Scientist: The target is crossover junction endodeoxyribonuclease RuvC, from Streptomycetaceae.
Target sequence: MPRSYLGIDQSYSGCAIVTYTPATGHTGVERFDFSPKTAGTGPQRLAHVHWTLREFFQAQHLTDTVGAVAFEGYAYGSKFKREEMGELGGVMRLALVQTWHPGLLHAVAPTTVKKYVTGSGRADKDKMLLAVYMRWKFEAPNHDVADAYTLARIAAHLDPELQVEPPELKFQQEVLDTVRGTKKSPRP
Starting binder: MRLSRRKLRELAKRFFRVLRDLGVSDRVEEEMAEMILRRLDDDGSTPRDWRRDYRRLERRNRRFFRRNRAALRAFRRFQREVRRAFRR

Predicted starting complex, target first:
Amino acid sequence: MPRSYLGIDQSYSGCAIVTYTPATGHTGVERFDFSPKTAGTGPQRLAHVHWTLREFFQAQHLTDTVGAVAFEGYAYGSKFKREEMGELGGVMRLALVQTWHPGLLHAVAPTTVKKYVTGSGRADKDKMLLAVYMRWKFEAPNHDVADAYTLARIAAHLDPELQVEPPELKFQQEVLDTVRGTKKSPRP
Amino acid sequence: MRLSRRKLRELAKRFFRVLRDLGVSDRVEEEMAEMILRRLDDDGSTPRDWRRDYRRLERRNRRFFRRNRAALRAFRRFQREVRRAFRR
């Protein structure tokens, strides 16, 4: 039974969701514009985001089709953006919980995403696009989709019923250990 | 005289599109990708640094390039394009 994996780059102006199916190599890309022009402001913006994502996730039949979900973690650097990203992340997680039996939902730090594809946590947007293309032959239209694609590839390795071979590169293995929590100090 | 990161990305994308069309093996493509990604991290790379990398890669893959002249021509074209980009 082929499974798909979601990578989510959560952003108000360019939220990207990549659906990757290793068995076929198929990649689905969906982008959402949650800017104030499209989604409104304040609580109405959050309501619009939630409703839109919930409809999308319901249409994907996630419980039947998806083995794991990875999303970019909360910290984006500047303090003033942290609150807005927390609200977006909360709404996105709510929509997932309502539409997908609690599976393997993984938060992945931005530096970890960059390390997985480039070997360095400090890759800029342009290096990410090129590295995703050179490693996986995927032409992402922008960095949001490149990040989401990388997250989907990571998610595929986090399914307890593994559908993919382990990655060959040592830094990729290190990233998976970090995401699984086994590299530092695993506790019972 | 520094190599523009934007220009290098454009050149690398064109080069890898050609390699894909030629069916170059995953191992050879990965070696080329690692070379390019390493130099993207090093803003101080010089034409001499790149030439050293090219010679090493061609030597490690001599048999492959002997059997795949189209891939060698594509790689040599990439080398020339990078060299020209340094003149900006």
């Amino acid at each position: 039974m082929p499974r798909s994996y979601l990578g989510i780059d959560q952003s108000y102006s360019g939220c990207a969701i990549v659906t990757y199916t290793p068995a076929t190599g198929h990649t689905g890309v969906e982008r959402f514009d949650f800017s104030p022009k499209t989604a409104g402001t304040g609580p109405q913006r959050l309501a619009h985001v939630h409703w839109t994502l919930r409809e999308f996730f319901q249409a994907q039949h996630l419980t039947d089709t998806v083995g794991a979900v990875a999303f970019e973690g909360y910290a984006y650097g500047s303090k003033f953006k942290r609150e807005e990203m927390g609200e977006l992340g909360g709404v996105m997680r709510l929509a997932l919980v309502q539409t997908w039996h609690p599976g393997l939902l993984h938060a992945v730090a931005p530096t970890t995403v960059k390390k997985y594809v480039t070997g360095s946590g400090r890759a800029d947007k342009d290096k990410m696009l090129l590295a995703v293309y050179m490693r996986w032959k995927f032409e992402a239209p922008n960095h949001d989709v490149a990040d989401a694609y990388t997250l989907a590839r990571i998610a595929a390795h986090l399914d307890p019923e593994l559908q993919v071979e382990p990655p060959e590169l040592k830094f990729q293995q290190e990233v998976l250990d970090t995401v699984r929590g086994t590299k530092k100090s695993p506790r019972p | 005289m520094r190599l523009s990161r934007r220009k290098l990305r454009e050149l690398a994308k064109r080069f890898f599109r050609v390699l894909r069309d030629l069916g170059v093996s995953d191992r050879v493509e990965e070696e080329m990708a690692e070379m390019i990604l390493r130099r993207l991290d090093d803003d101080g790379s010089t034409p001499r640094d790149w030439r050293r990398d090219y010679r090493r890669l061609e030597r490690r893959n001599r048999r492959f390039f002997r059997r795949n002249r189209a891939a060698l021509r594509a790689f040599r074209r990439f080398q020339r394009e990078v060299r020209r980009a340094f003149r900006r």
Every structure and every binding outcome here is computed; nothing has been measured. The first trial is D to V at position 41 of the binder. Does this variant outperform the current lead, which is the starting design?

Colleague: No, the two are predicted to perform alike, so the starting design stays the current lead. D41 sits on the binder's second helix and forms a salt bridge with the target's K127. V41 can't do that, but it packs against the target's T118 instead. Perhaps the new nonpolar contact roughly makes up for the lost charge pair.

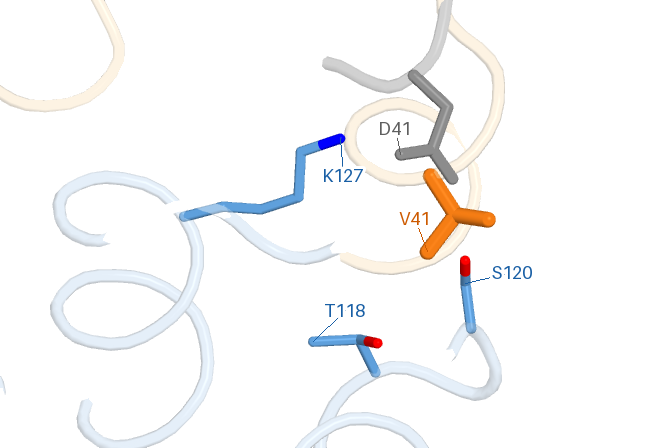
The mutation D to V at position 41, with the old side chain in gray, the new one in orange and target residues T118, S120 and K127 in blue. These views use one predicted model apiece and draw its polar contacts as dashes; the text goes by what most predictions agree on, which may be fewer bonds.

Scientist: Next is K to S at position 13. True or false: this variant binds the target less tightly than the current lead does?

Colleague: True, it is predicted to bind less tightly, and the starting design remains the lead. K13 is on the first helix, where it makes only light contact with the target's L130, Y133 and E139. With S13 the model settles on no reliable placement, so there are no new contacts to read. Serine is shorter and uncharged, so it may simply give up what lysine's long, positive chain offers near E139.

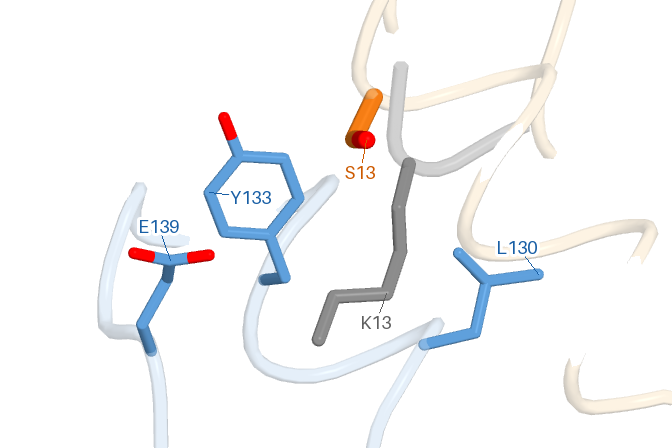
The mutation K to S at position 13, laid onto the earlier design's pose, with target residues L130, Y133 and E139.

Scientist: Now two mutations together: A to L at position 12 and A to W at position 33. Is the pair likely to make the binder stickier toward the target?

Colleague: No, it is likely to be far less sticky, and the lead doesn't change. In the lead, A12 on the first helix packs against the target's L130, and A33 on the second helix packs against its M134. The double variant has no dependable predicted pose. Tryptophan is much larger than alanine, so crowding at position 33 is a reasonable suspicion, but this trial can't separate the two mutations.

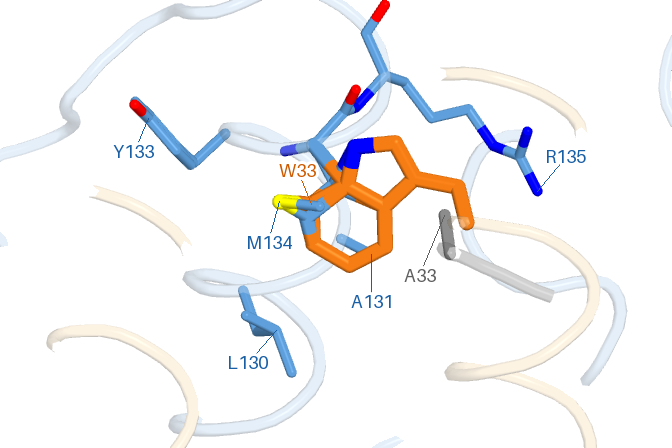
The mutation A to W at position 33, with target residues L130, A131, Y133, M134 and R135.

Scientist: Then take A to L at position 12 alone. Is that variant a stronger or weaker binder than the current lead?

Colleague: Neither; it is predicted to be about on par, and the starting design is kept. L12 shifts its packing from the target's L130 to M134. Elsewhere, the binder's E30 loses a salt bridge with the target's R135 and ends up near E168, another acid. Both residues at position 12 are nonpolar, which may be why the swap is tolerated. That turns more suspicion onto W33 in the previous trial, or onto the combination.

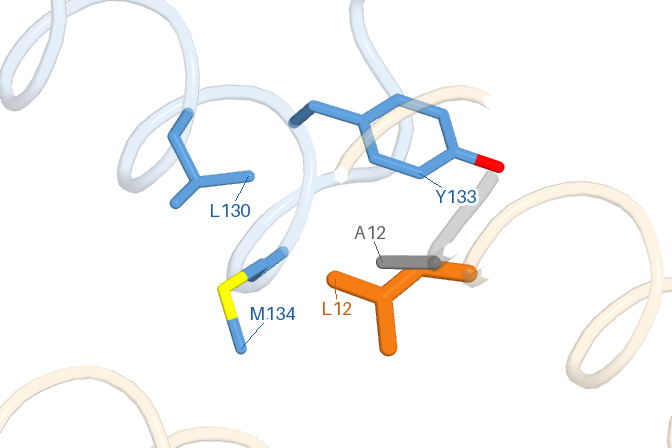
The mutation A to L at position 12, with the old binder laid onto the new pose, and target residues L130, Y133 and M134.

Scientist: E to L at position 29 is next. Would you keep this variant or drop it?

Colleague: Keep it; binding is predicted to improve, and it becomes the current lead. The contacts don't explain why. E29, on the second helix, has a salt bridge with the target's K137, while L29 has no lasting contact with the target at all. Elsewhere, the binder's R20 gains a hydrogen bond to the backbone of M134 and D41 adds packing on K127, but other contacts disappear.

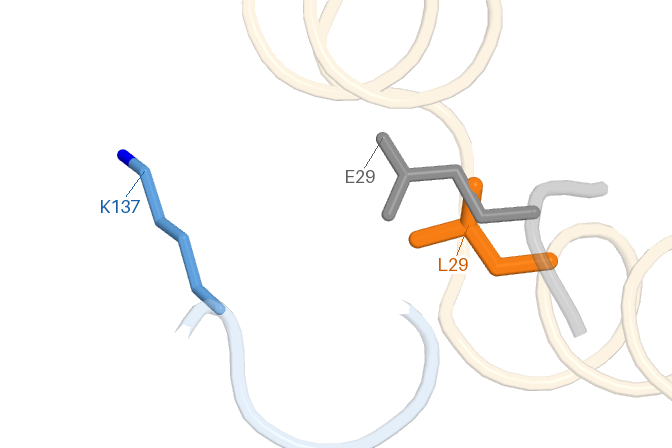
The mutation E to L at position 29, with target residue K137.

Scientist: On that new lead, the trial is E to Y at position 34. Does the variant outperform it?

Colleague: No, it is predicted to underperform by a wide margin, so the lead with L29 stands. E34 is on the second helix, where its negative charge pairs with the target's positive R135. Y34 leaves the model without a trustworthy pose. The bulk of the tyrosine ring may be more than this spot can hold.

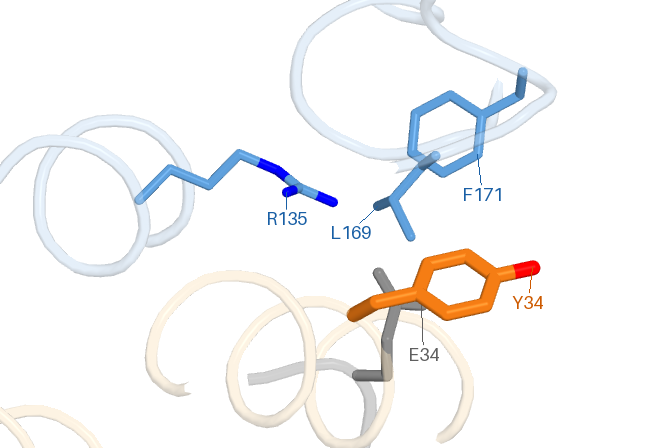
The mutation E to Y at position 34, with target residues R135, L169 and F171.

Scientist: Same position, different residue: E to N at position 34. True or false: this variant binds the target less tightly than the current lead does?

Colleague: False; it is predicted to bind more tightly, and it is the new lead, carrying L29 and N34. The salt bridge from position 34 to the target's R135 goes, but N34 makes a hydrogen bond to R135 and packs on L169. A compact polar side chain seems to suit this spot, and the charge looks dispensable. One change to note is that the binder's E30 loses its own salt bridge with R135 and now lies close to the target's E168, like charge near like.

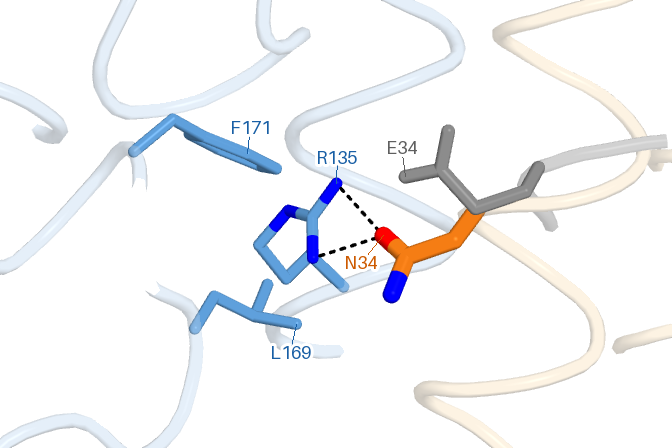
The mutation E to N at position 34, with target residues R135, L169 and F171.

Scientist: Now R to A at position 20. Is it likely to make the binder stickier toward the target?

Colleague: No, stickiness is likely unchanged, and the lead stays put. R20, on the first helix, hydrogen-bonds to the backbone of the target's Y133 and M134 and packs on K137. A20 is too short to keep any of that in a lasting way. Since the prediction barely moves, those arginine contacts are probably worth little overall.

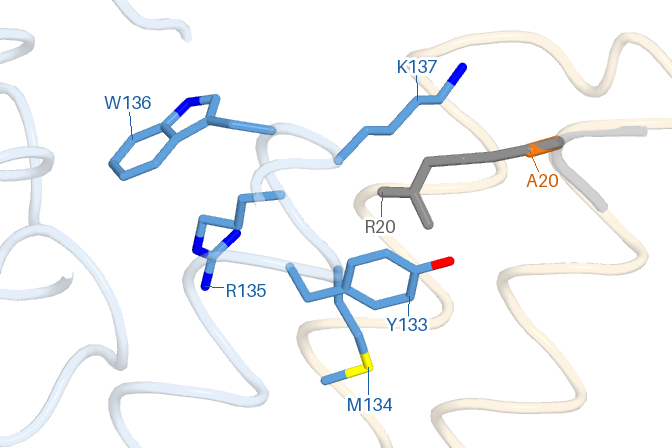
The mutation R to A at position 20, with target residues Y133, M134, R135, W136 and K137.

Scientist: Two at once again: R to H at position 5 and E to W at position 30. Is this variant a stronger or weaker binder than the current lead?

Colleague: Far weaker, by prediction, and the lead is unchanged. R5, on the first helix, has a salt bridge with the target's D124; H5 only grazes D124 and D126. On the second helix, W30 keeps E30's packing on L169, adds packing on R135 and removes the acid near E168. So the contacts at position 30 look no poorer, yet the design falls well behind. Tryptophan's size could be a burden there, but the trial doesn't say which mutation does the harm.

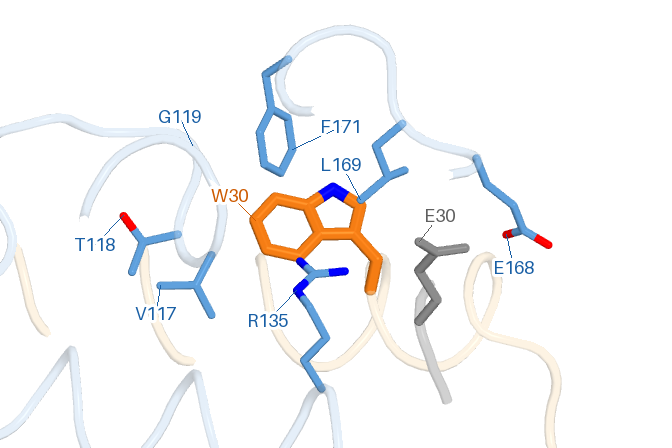
The mutation E to W at position 30, with target residues V117, T118, G119, R135, E168, L169 and F171.

Scientist: The next pair is K to F at position 13 and D to Y at position 41. Would you keep this variant or drop it?

Colleague: Drop it; binding is predicted to suffer badly, and the lead with L29 and N34 stays. K13 packs on the target's Y133, while D41 both packs on K127 and forms a salt bridge with it. The double variant gives no pose worth reading. Both mutations swap a charged side chain for a bulky aromatic one, which may fit poorly here, but neither can be blamed alone.

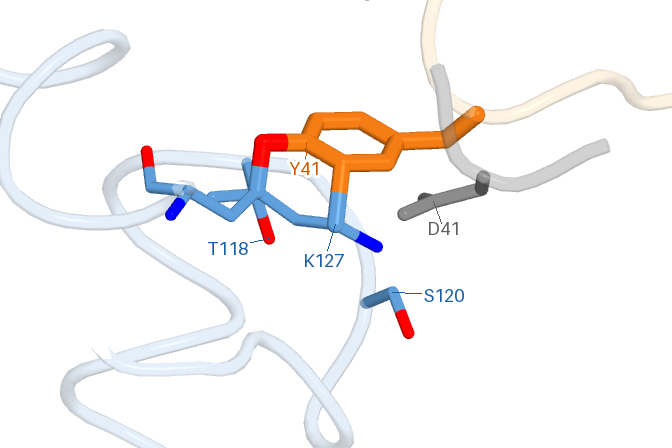
The mutation D to Y at position 41, with target residues T118, S120 and K127.

Scientist: A to L at position 12 comes back, this time on the current lead. Does it outperform?

Colleague: No, it is predicted to underperform heavily, and the lead holds. On the starting design the same mutation came out about even. Here A12 again packs on the target's L130, but with L12 no reliable pose emerges. Leucine's extra size may be harder to place in this background, though the contacts don't show why the two results differ.

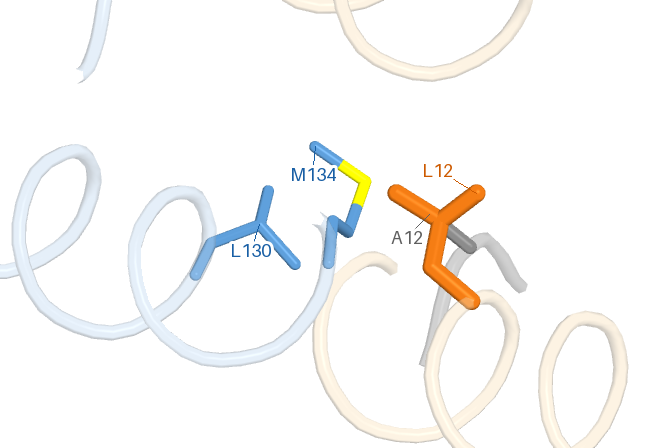
The mutation A to L at position 12, with target residues L130 and M134.

Scientist: Next, L to I at position 37 with L to A at position 40. True or false: this variant binds the target less tightly than the current lead does?

Colleague: True, it is predicted to bind less tightly, so the lead remains. Both positions are on the second helix. L37 packs on the target's K127, A131 and M134; I37 keeps A131 and M134, and trades K127 for T118 and R135. L40 packs on K127, while A40 only brushes K127 and L130. The lost nonpolar bulk at position 40 is the likelier cost, but the two mutations arrive together.

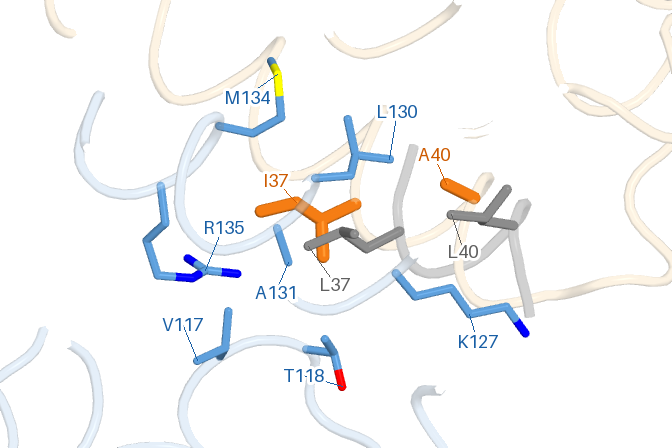
The mutations L to I at position 37 and L to A at position 40, with target residues V117, T118, K127, L130, A131, M134 and R135.

Scientist: Now E to N at position 30. Is it likely to make the binder stickier toward the target?

Colleague: Yes, likely much stickier, and it becomes the current lead, with L29, N30 and N34. E30 packs on the target's L169 but sits close to E168, acid beside acid. N30 keeps the L169 packing and hydrogen-bonds to both R135 and E168. Removing that repulsion while staying polar is a plausible reason for the large predicted gain.

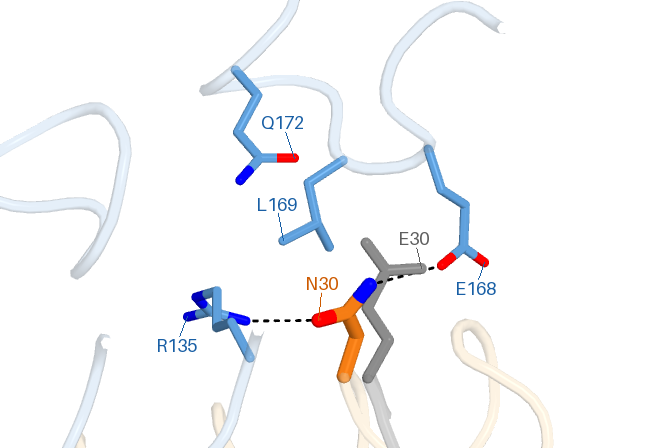
The mutation E to N at position 30, with target residues R135, E168, L169 and Q172.

Scientist: A to G at position 33 is next. Is this variant a stronger or weaker binder than the current lead?

Colleague: Far weaker, by prediction, so the lead is kept. A33 packs on the target's M134, and G33 hardly reaches it. The binder's R27 also loses its packing on E168. Glycine lacks even alanine's small methyl group, and that missing nonpolar contact may be part of the cost.

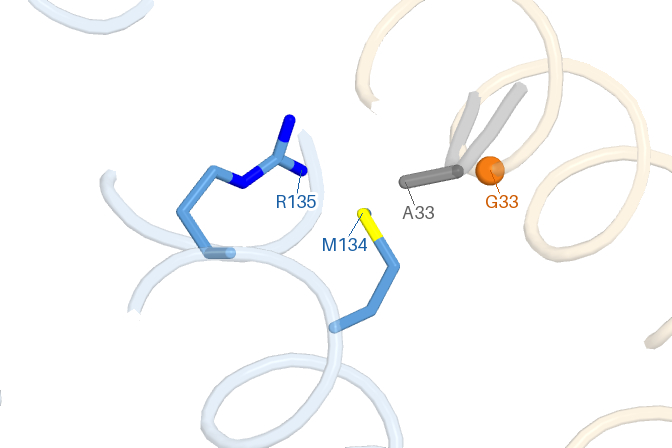
The mutation A to G at position 33, with target residues M134 and R135.

Scientist: Another pair: R to F at position 20 and D to Q at position 26. Would you keep this variant or drop it?

Colleague: Keep it; binding is predicted to improve, and the lead now carries F20, Q26, L29, N30 and N34. R20 hydrogen-bonds to the backbone of the target's M134 and R135 and packs on W136 and K137. F20 gives up those hydrogen bonds and packs on Y133, M134 and K137. On the second helix, D26 merely touches E168, whereas Q26 hydrogen-bonds to the backbone of R135. Aromatic packing at position 20 may help, but the two mutations share the credit until something separates them.

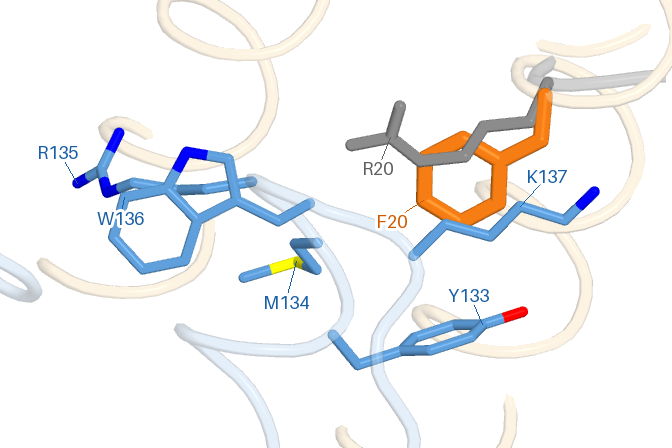
The mutation R to F at position 20, with target residues Y133, M134, R135, W136 and K137.

Scientist: On that lead, R to N at position 5. Does the variant outperform it?

Colleague: No, they are predicted to perform alike, and the lead stays as it is. R5 has a salt bridge with the target's D124, and N5 has no lasting contact. The binder's D41 also stops packing on K127. That charge pair probably contributes little by itself.

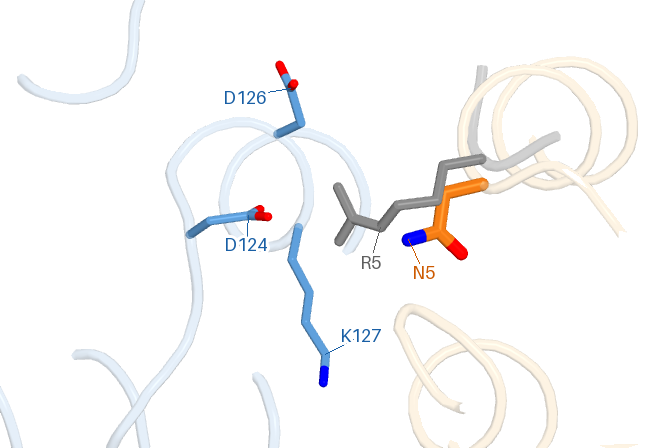
The mutation R to N at position 5, with target residues D124, D126 and K127.

Scientist: And L to I at position 37, now without any change at position 40. True or false: it binds the target less tightly than the current lead does?

Colleague: False; binding is predicted to be roughly equal, and the lead is kept. I37 holds L37's packing on the target's K127, A131 and M134 and adds T118. The two side chains are equally nonpolar and alike in size, which fits the even result. It also points toward A40 as the costly half of the earlier pair, though that trial used a different lead.

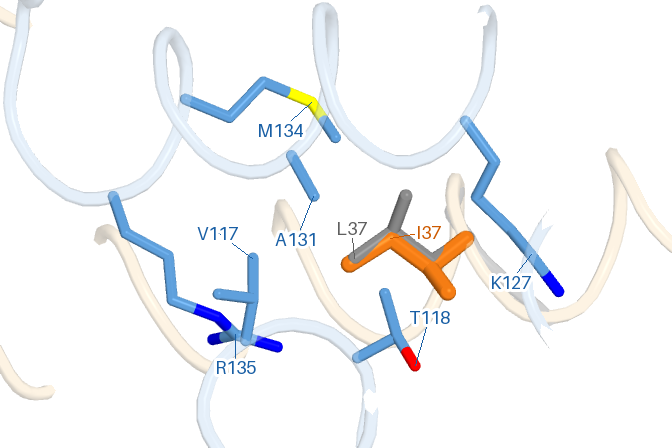
The mutation L to I at position 37, with target residues V117, T118, K127, A131, M134 and R135.

Scientist: Which design is the best overall, then?

Colleague: The lead from the trial that brought in F20 and Q26. It differs from the starting design by F20, Q26, L29, N30 and N34, and it is predicted to bind far better than that design does.
Best design: MRLSRRKLRELAKRFFRVLFDLGVSQRVLNEMANMILRRLDDDGSTPRDWRRDYRRLERRNRRFFRRNRAALRAFRRFQREVRRAFRR

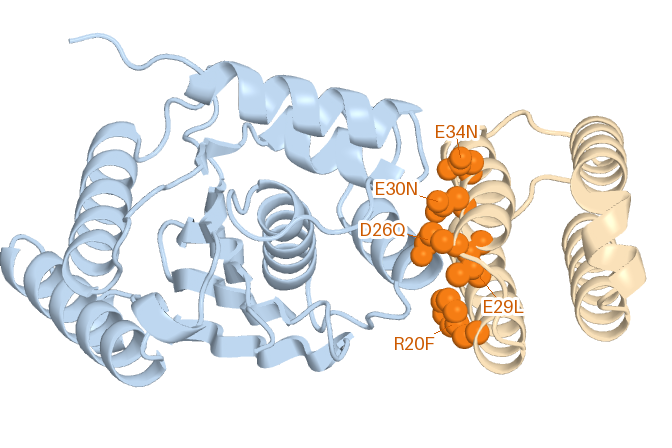
The whole final complex, with the target in pale blue, the binder in pale orange, and the side chains that differ from the start as orange spheres.

Scientist: So what does this target want from a binder?

Colleague: The predictions favor two helices that cover a nonpolar patch around the target's M134, with polar side chains at its edge. On the second helix, A33, I36 and L37 pack on M134, and L40 packs on K127. Position 33 favors alanine: glycine does far worse, and tryptophan does too, though only alongside L12. Position 37 accepts leucine or isoleucine. Position 40 seems to need leucine's bulk, with the doubt that A40 was only tried in a pair.

Near the target's R135, E168 and L169, the predictions favor small, uncharged, polar residues. Asparagine gains at both 30 and 34. Tyrosine at 34 is far worse, tryptophan at 30 is suspect, and an acid at 30 sits too near E168.

On the first helix, alanine is the safer choice at 12, since leucine's result depends on the background. Lysine is favored over serine at 13. Phenylalanine at 20 looks promising, but it was only tested with Q26. F16, R9 and I36 also touch the target, but they were never varied, so their importance is untested.

Salt bridges deserve less faith than they usually get: losing the ones at 5, 29, 34 or 41 is not, in itself, predicted to be costly. What to avoid is large aromatic side chains on the second helix where it meets the target, and acids facing E168.